# Side-chain swaps in a minibinder against an acyl carrier protein

The target was an acyl carrier protein from Flavobacteriaceae, one of a family that ferries growing acyl chains between enzymes. The site was a mostly helical, hydrophobic patch bordered by polar and charged residues.

Target sequence: MIAKIANYIKQEIANEPLDNLGEQEDLLGSGIIDSMGMIRLISYLEQEFQVTIPAEDMVVENFMTLAHILEFLSKKKGEQ

Starting binder, 74 residues: SLSLREIVEFFGEQAAFIREAVRRRRRGEPPPSPERIRAVAREIDRELAPYAGNPFIREAKADLHRDLDGLLRQ

Co-folded model of the target and the binder:
């Protein structure tokens, strides 16, 4: 799961080439992705992992790092 | 209302308009008219109004407006 998300970010979203993407790296705060990139990422997560991410869940705390995204997705899959 | 995929596509279309306008300016070609640029700005406001509570959409919208304002000032 994490490898798929990291690869998507590196290949499709990141503004510059990335060799490493740490689990705890702040995706927005570091500048790896911008707000448009985050929207693209959330759209990808819905599609790839077959989850629904309603507007109230679209907050920085859920998507700040790869680790936060994984925890959020595990919770969403459990609710479905 | 629009799905997230449709919102991503909408943002992509507006970004492409801006990229083409910047490219035209660099090449000395006629830029889009101020009237056309303002129409794009109004379309962005209209289409994204239902999503004003989403912080990612709000910030991406603000970024598009900054770019459009930059085109108008040139």
């Amino acid at each position: 799961m994490i490898a798929k998300i990291a690869n998507y970010i590196k290949q499709e979203i990141a503004n510059e080439p990335l060799d490493n993407l740490g689990e705890q790296e702040d995706l927005l705060g570091s500048g790896i992705i911008d707000s448009m990139g985050m929207i693209r990422l959330i759209s990808y997560l819905e599609q790839e992992f077959q989850v629904t991410i309603p507007a109230e869940d679209m907050v920085v705390e859920n998507f700040m790092t790869l680790a936060h995204i994984l925890e959020f997705l595990s919770k969403k899959k459990g609710e479905q | 209302s629009l799905s997230l995929r449709e919102i991503v596509e909408f943002f992509g279309e507006q970004a492409a308009f801006i990229r083409e306008a910047v490219r035209r300016r660099r090449r000395g070609e006629p830029p889009p008219s101020p009237e056309r640029i303002r129409a794009v700005a109004r379309e962005i406001d209209r289409e994204l109004a239902p999503y004003a509570g989403n912080p990612f959409i709000r910030e991406a919208k603000a970024d598009l407006h900054r770019d459009l304002d930059g085109l108008l000032r040139q």

The binder's first helix laid L4, V8 and F11 along the target's M36 to S43 stretch, while F56 in its third helix nestled among hydrophobic target residues. All structures and binding outcomes here were computed, and none was measured. Each mutant was built on the best design so far, called the reference, and every swap was in the binder.

## Mutant 1: P55I

Predicted engagement of the target intensified with P55I. Both proline and isoleucine, early in helix 3, only grazed target M58, and binder E59 slipped off target S35. These contacts did not explain the gain. The swap was kept.

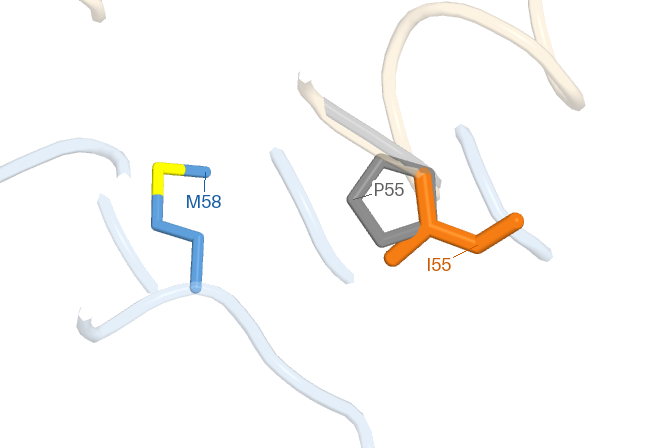
P55I beside target M58, with the old side chain gray, the new one orange and the target's residues blue. Throughout, dashed lines are the polar contacts of just the one model drawn; the text counts only contacts that most of the models share.

## Mutant 2: L4P + A15E

As a result of L4P + A15E, modelled affinity increased. Near the start of helix 1, proline kept leucine's contacts with target I42 and S43 and traded M58 for E46. Farther along, the new glutamate only brushed target M36. Proline often suits a helix's first turn, which may have helped, but neither swap was tested alone. Both carried forward.

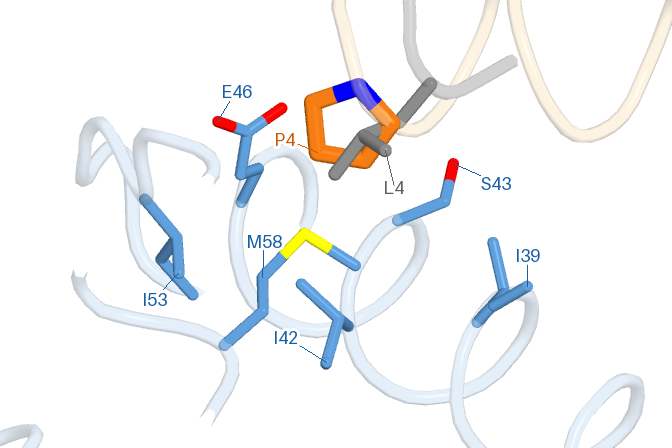
L4P among target I42, S43, E46 and M58.

## Mutant 3: R5T + F11L

Relative to the reference, R5T + F11L made a poorer predicted binder. In helix 1, threonine hydrogen-bonded to target S43 and Q47, which arginine had hardly reached. However, leucine gave up phenylalanine's contact with target M36, as did binder V8. Lost hydrophobic packing may have outweighed the new bonds, and the pair was dropped.

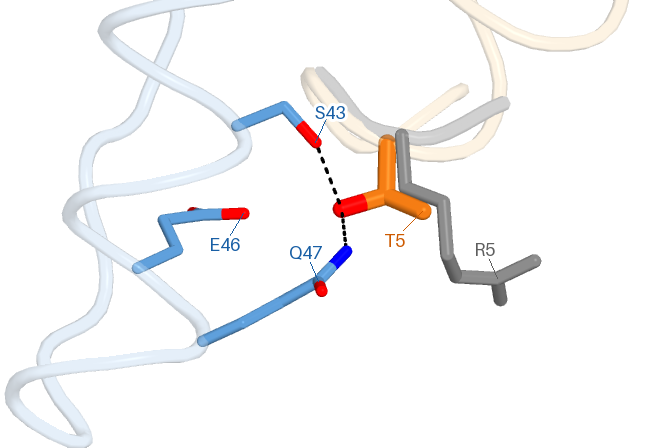
R5T near target S43, E46 and Q47.

## Mutant 4: F11I

Engineered into the reference, F11I loosened computed binding. Isoleucine still lay against target M36, but binder A60 no longer did. Together with the leucine result, this suggested that an aromatic ring fitted that methionine better than an aliphatic side chain. F11 stayed.

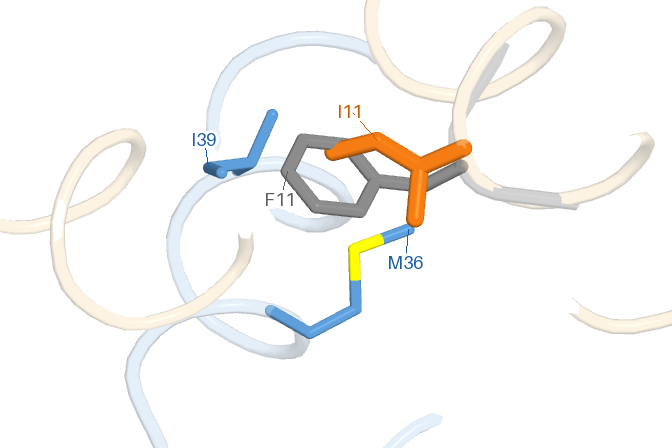
F11I beside target M36 and I39.

## Mutant 5: R5P

In the presence of R5P, predicted binding appeared greatly diminished. Both side chains merely skimmed the target around S43, so contacts offered little explanation. A second proline, one step deeper into helix 1, may have disturbed the backbone. R5 was retained.

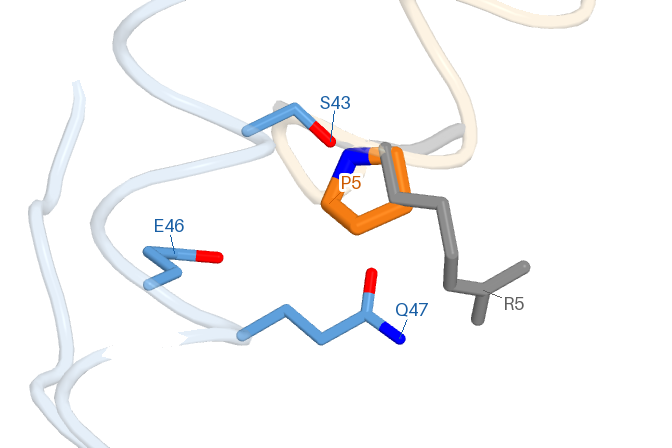
R5P near target S43, E46 and Q47.

## Mutant 6: P4Q

Modelled engagement by the P4Q variant waned sharply. Proline had rested on target I42, S43 and E46, whereas this mutant could not be placed reliably. Its contacts were therefore unknown, though losing a rigid ring at the helix start was a plausible cost. The reference stood.

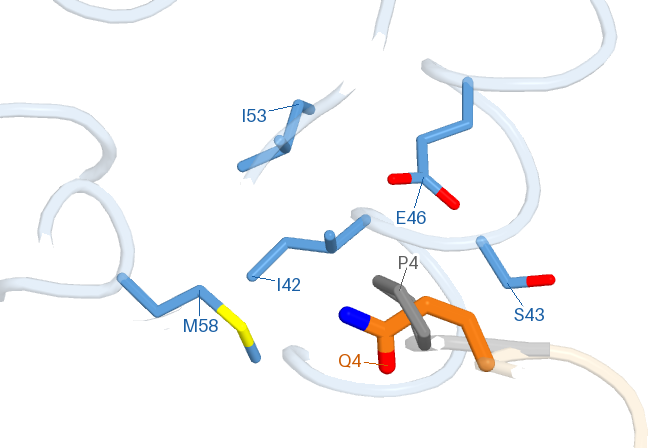
P4Q with target I42, S43 and E46.

## Mutant 7: P4R + I7W

As a result of P4R + I7W, predicted affinity fell steeply. Arginine formed a salt bridge with target E46 and a hydrogen bond to the I53 backbone, but abandoned I42. Tryptophan, a turn along helix 1, reached target M58 as well as I39, while binder V8 lost target M36 and I39. The added bulk may have shifted the helix. Neither swap was kept.

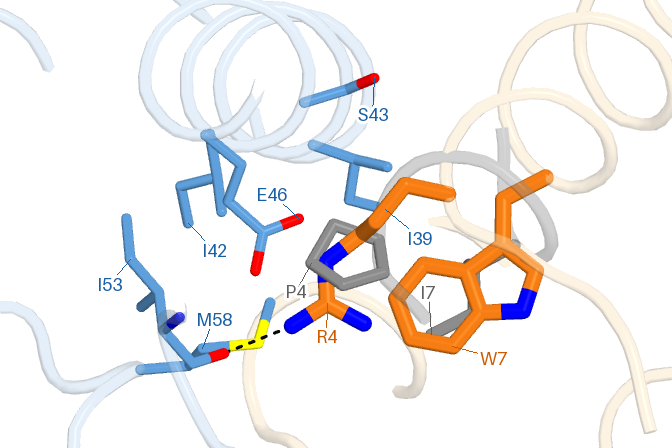
P4R + I7W among target I39, I42, E46, I53 and M58.

## Mutant 8: V8W + N54L + A60L

Relative to the reference, V8W + N54L + A60L gave a far poorer computed binder. Valine had contacted target M36, I39 and R40, the loop asparagine M58, and the helix 3 alanine M36. No dependable arrangement emerged for the mutant. Crowding was possible, but no single swap could be blamed, and all were discarded.

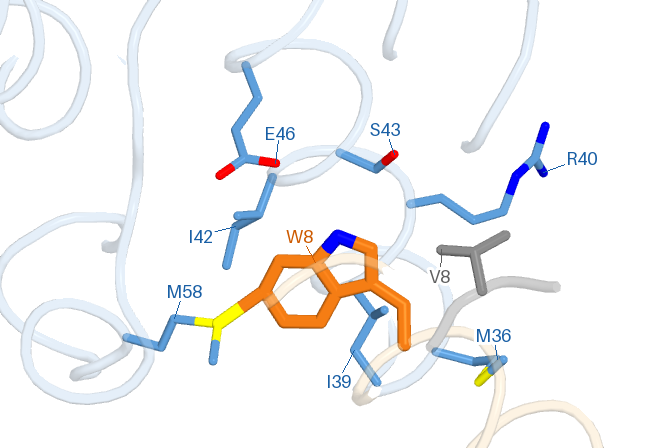
V8W with target M36, I39 and R40.

## Mutant 9: P4W + N54R

Engineered into the reference, P4W + N54R greatly loosened predicted binding. Tryptophan kept proline's partners and added target A55, M58 and a hydrogen bond to the I53 backbone. The loop arginine extended beyond target M58 to A55 and E56. Meanwhile, binder F56 lost target I42 and V59, so gains at the rim perhaps came at the core's expense. The pair was rejected.

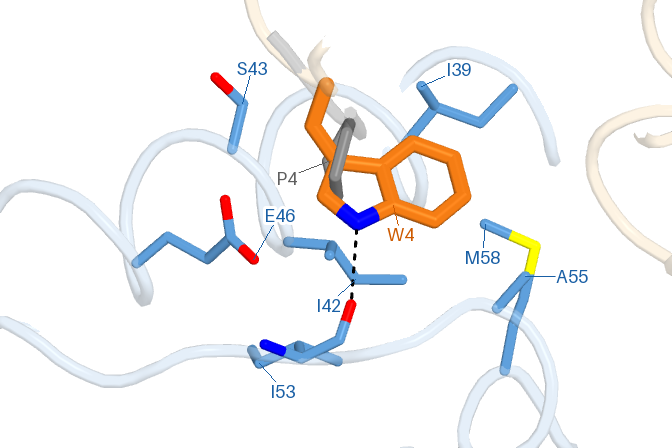
P4W among target I42, E46, I53, A55 and M58.

## Mutant 10: P4Q + I7Y + F56Y

With P4Q + I7Y + F56Y present, modelled binding appeared much diminished. Binder I7 had touched target I39, and F56 had occupied the hydrophobic patch, but the mutant's placement was too uncertain to interpret. Burying a hydroxyl can be costly, yet P4Q alone had already caused a large drop, leaving the tyrosines' effects unresolved. None carried forward.

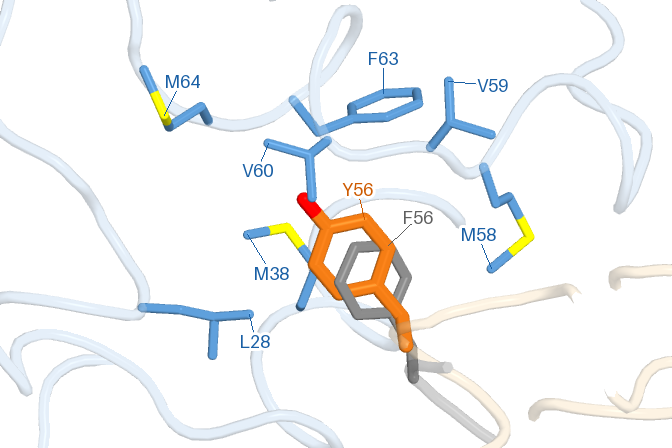
F56Y among target L28, M38, M58, V59 and V60.

## Mutant 11: I7L + V8D

Computed engagement of the target intensified with I7L + V8D. Aspartate gave up valine's contacts with target M36 and I39 but formed a salt bridge with R40. Leucine touched target I39 more lightly than isoleucine had, while binder F11 gained that contact and F56 lost it. Charge pairing was a likely contributor, though it was not isolated. This became the reference.

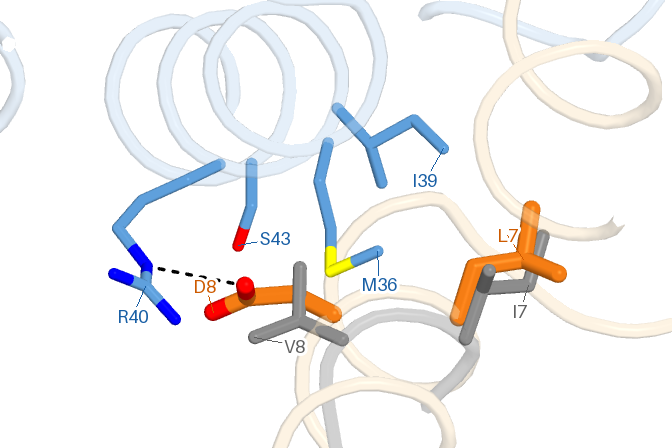
I7L + V8D near target M36, I39, R40 and S43.

## Mutant 12: L2M + Q14R + E59D

As a result of L2M + Q14R + E59D, predicted affinity increased. Binder positions 2, in the opening loop, and 14, in helix 1, made no lasting target contact before or after. In helix 3, either acid only grazed target S35. The contacts left the gain unexplained, and all three swaps were kept.

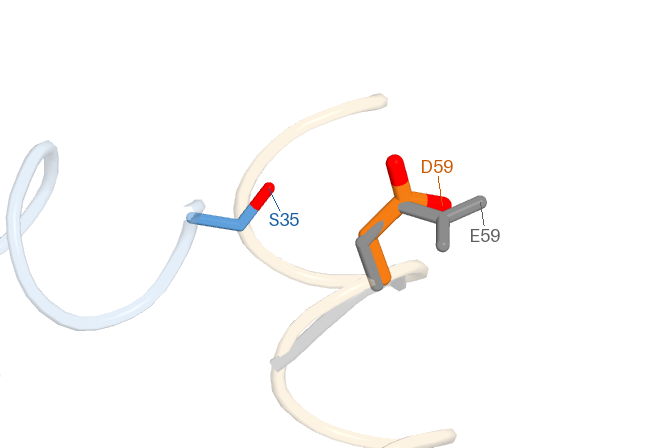
E59D beside target S35.

## Mutant 13: L64F

Relative to the reference, L64F made a much poorer modelled binder. Both side chains leaned on target M36 from helix 3, and binder E15 even gained a salt bridge with target R40. The contacts did not account for the drop, though the larger ring may have strained local packing. L64 stayed.

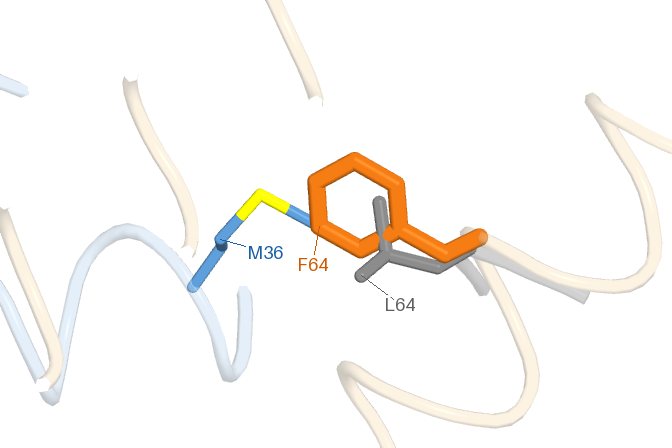
L64F beside target M36.

## Mutant 14: P4A + A60L

Built into the reference, P4A + A60L loosened predicted binding severely. Alanine held target I42 and S43 but lost E46 and I53, which proline reached in this reference. Leucine kept position 60's contacts with target S35 and M36, while binder D8, F11 and E15 each lost packing. It may have wedged helix 1 away, although the two effects could not be separated. Both swaps were dropped.

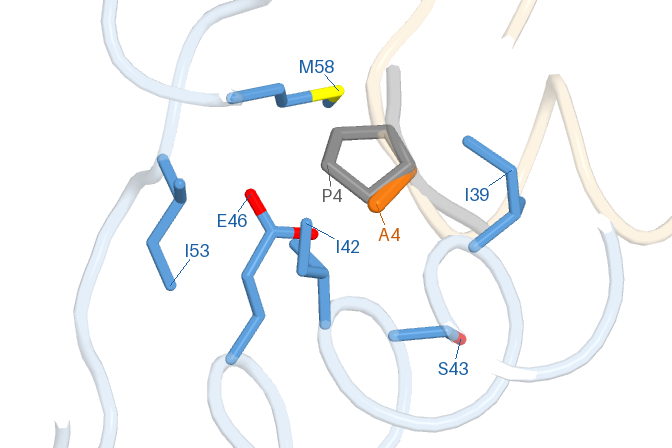
P4A among target I42, S43, E46 and I53.

## Mutant 15: P4L + L48F

In the presence of P4L + L48F, computed binding appeared greatly diminished. The restored leucine gained target M58 but lost I42 and I53, and binder loop residues Y51 and N54 let go of target A55. Position 48, in helix 2, had no stable target contact either way, so any effect there was probably indirect. The reference was unchanged.

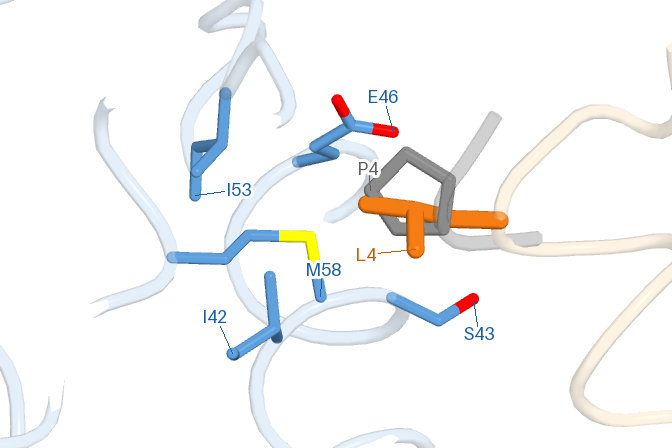
P4L among target I42, I53 and M58.

## Mutant 16: D8Q + E15I + D63V

Predicted engagement by the D8Q + E15I + D63V variant waned markedly. Glutamine hydrogen-bonded to target S43 but lacked the salt bridge to R40. Isoleucine kept position 15's contact with target M36, and valine removed a helix 3 negative charge near target D34. That relief seemingly could not offset losing the salt bridge and some packing by binder P4 and A60. The swaps were not kept.

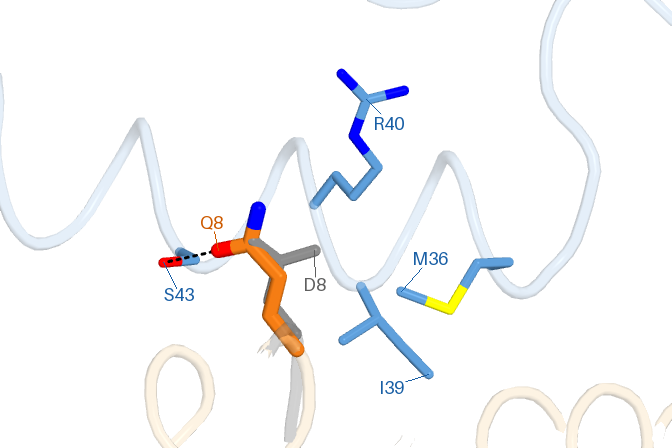
D8Q near target R40 and S43.

## The final design and what this target wants

Mutant 12 was the best overall and was predicted to bind far better than the start. It carried L2M + L4P + I7L + V8D + Q14R + A15E + P55I + E59D, and its interface was modelled with confidence.

Final sequence: SMSPRELDEFFGEREAFIREAVRRRRRGEPPPSPERIRAVAREIDRELAPYAGNIFIRDAKADLHRDLDGLLRQ

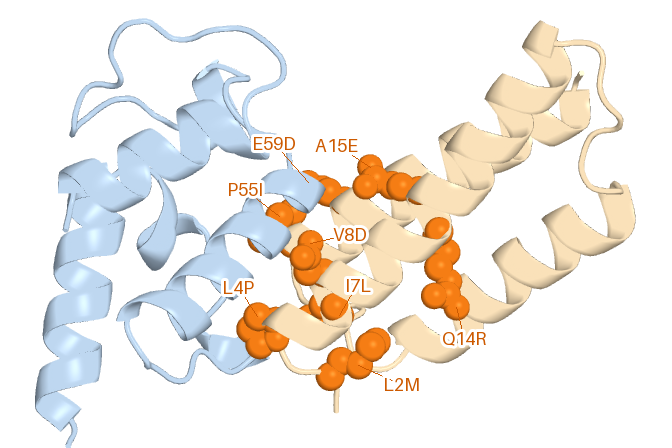
The final complex, with the target pale blue, the binder pale orange and side chains that differ from the start as orange spheres.

The predictions favored a closely fitted hydrophobic center. Binder F56 sat among target L28, M38, I42, M58, V59 and V60, although it was never swapped alone. Around target M36, the preferred binder residues were an aromatic F11, a small A60 and leucine over phenylalanine at 64. At the edges, the predictions favored a compact, rigid P4 against target I42, S43, E46 and I53, and an acidic D8 facing target R40. The evidence for A60 and D8 came only from combined swaps.

The predictions argued against replacing binder P4 or F11, placing proline at 5, or adding bulk at 60 or 64. Several mutants gained hydrogen bonds or salt bridges and still fared worse, so a new contact was best judged alongside the packing it displaced.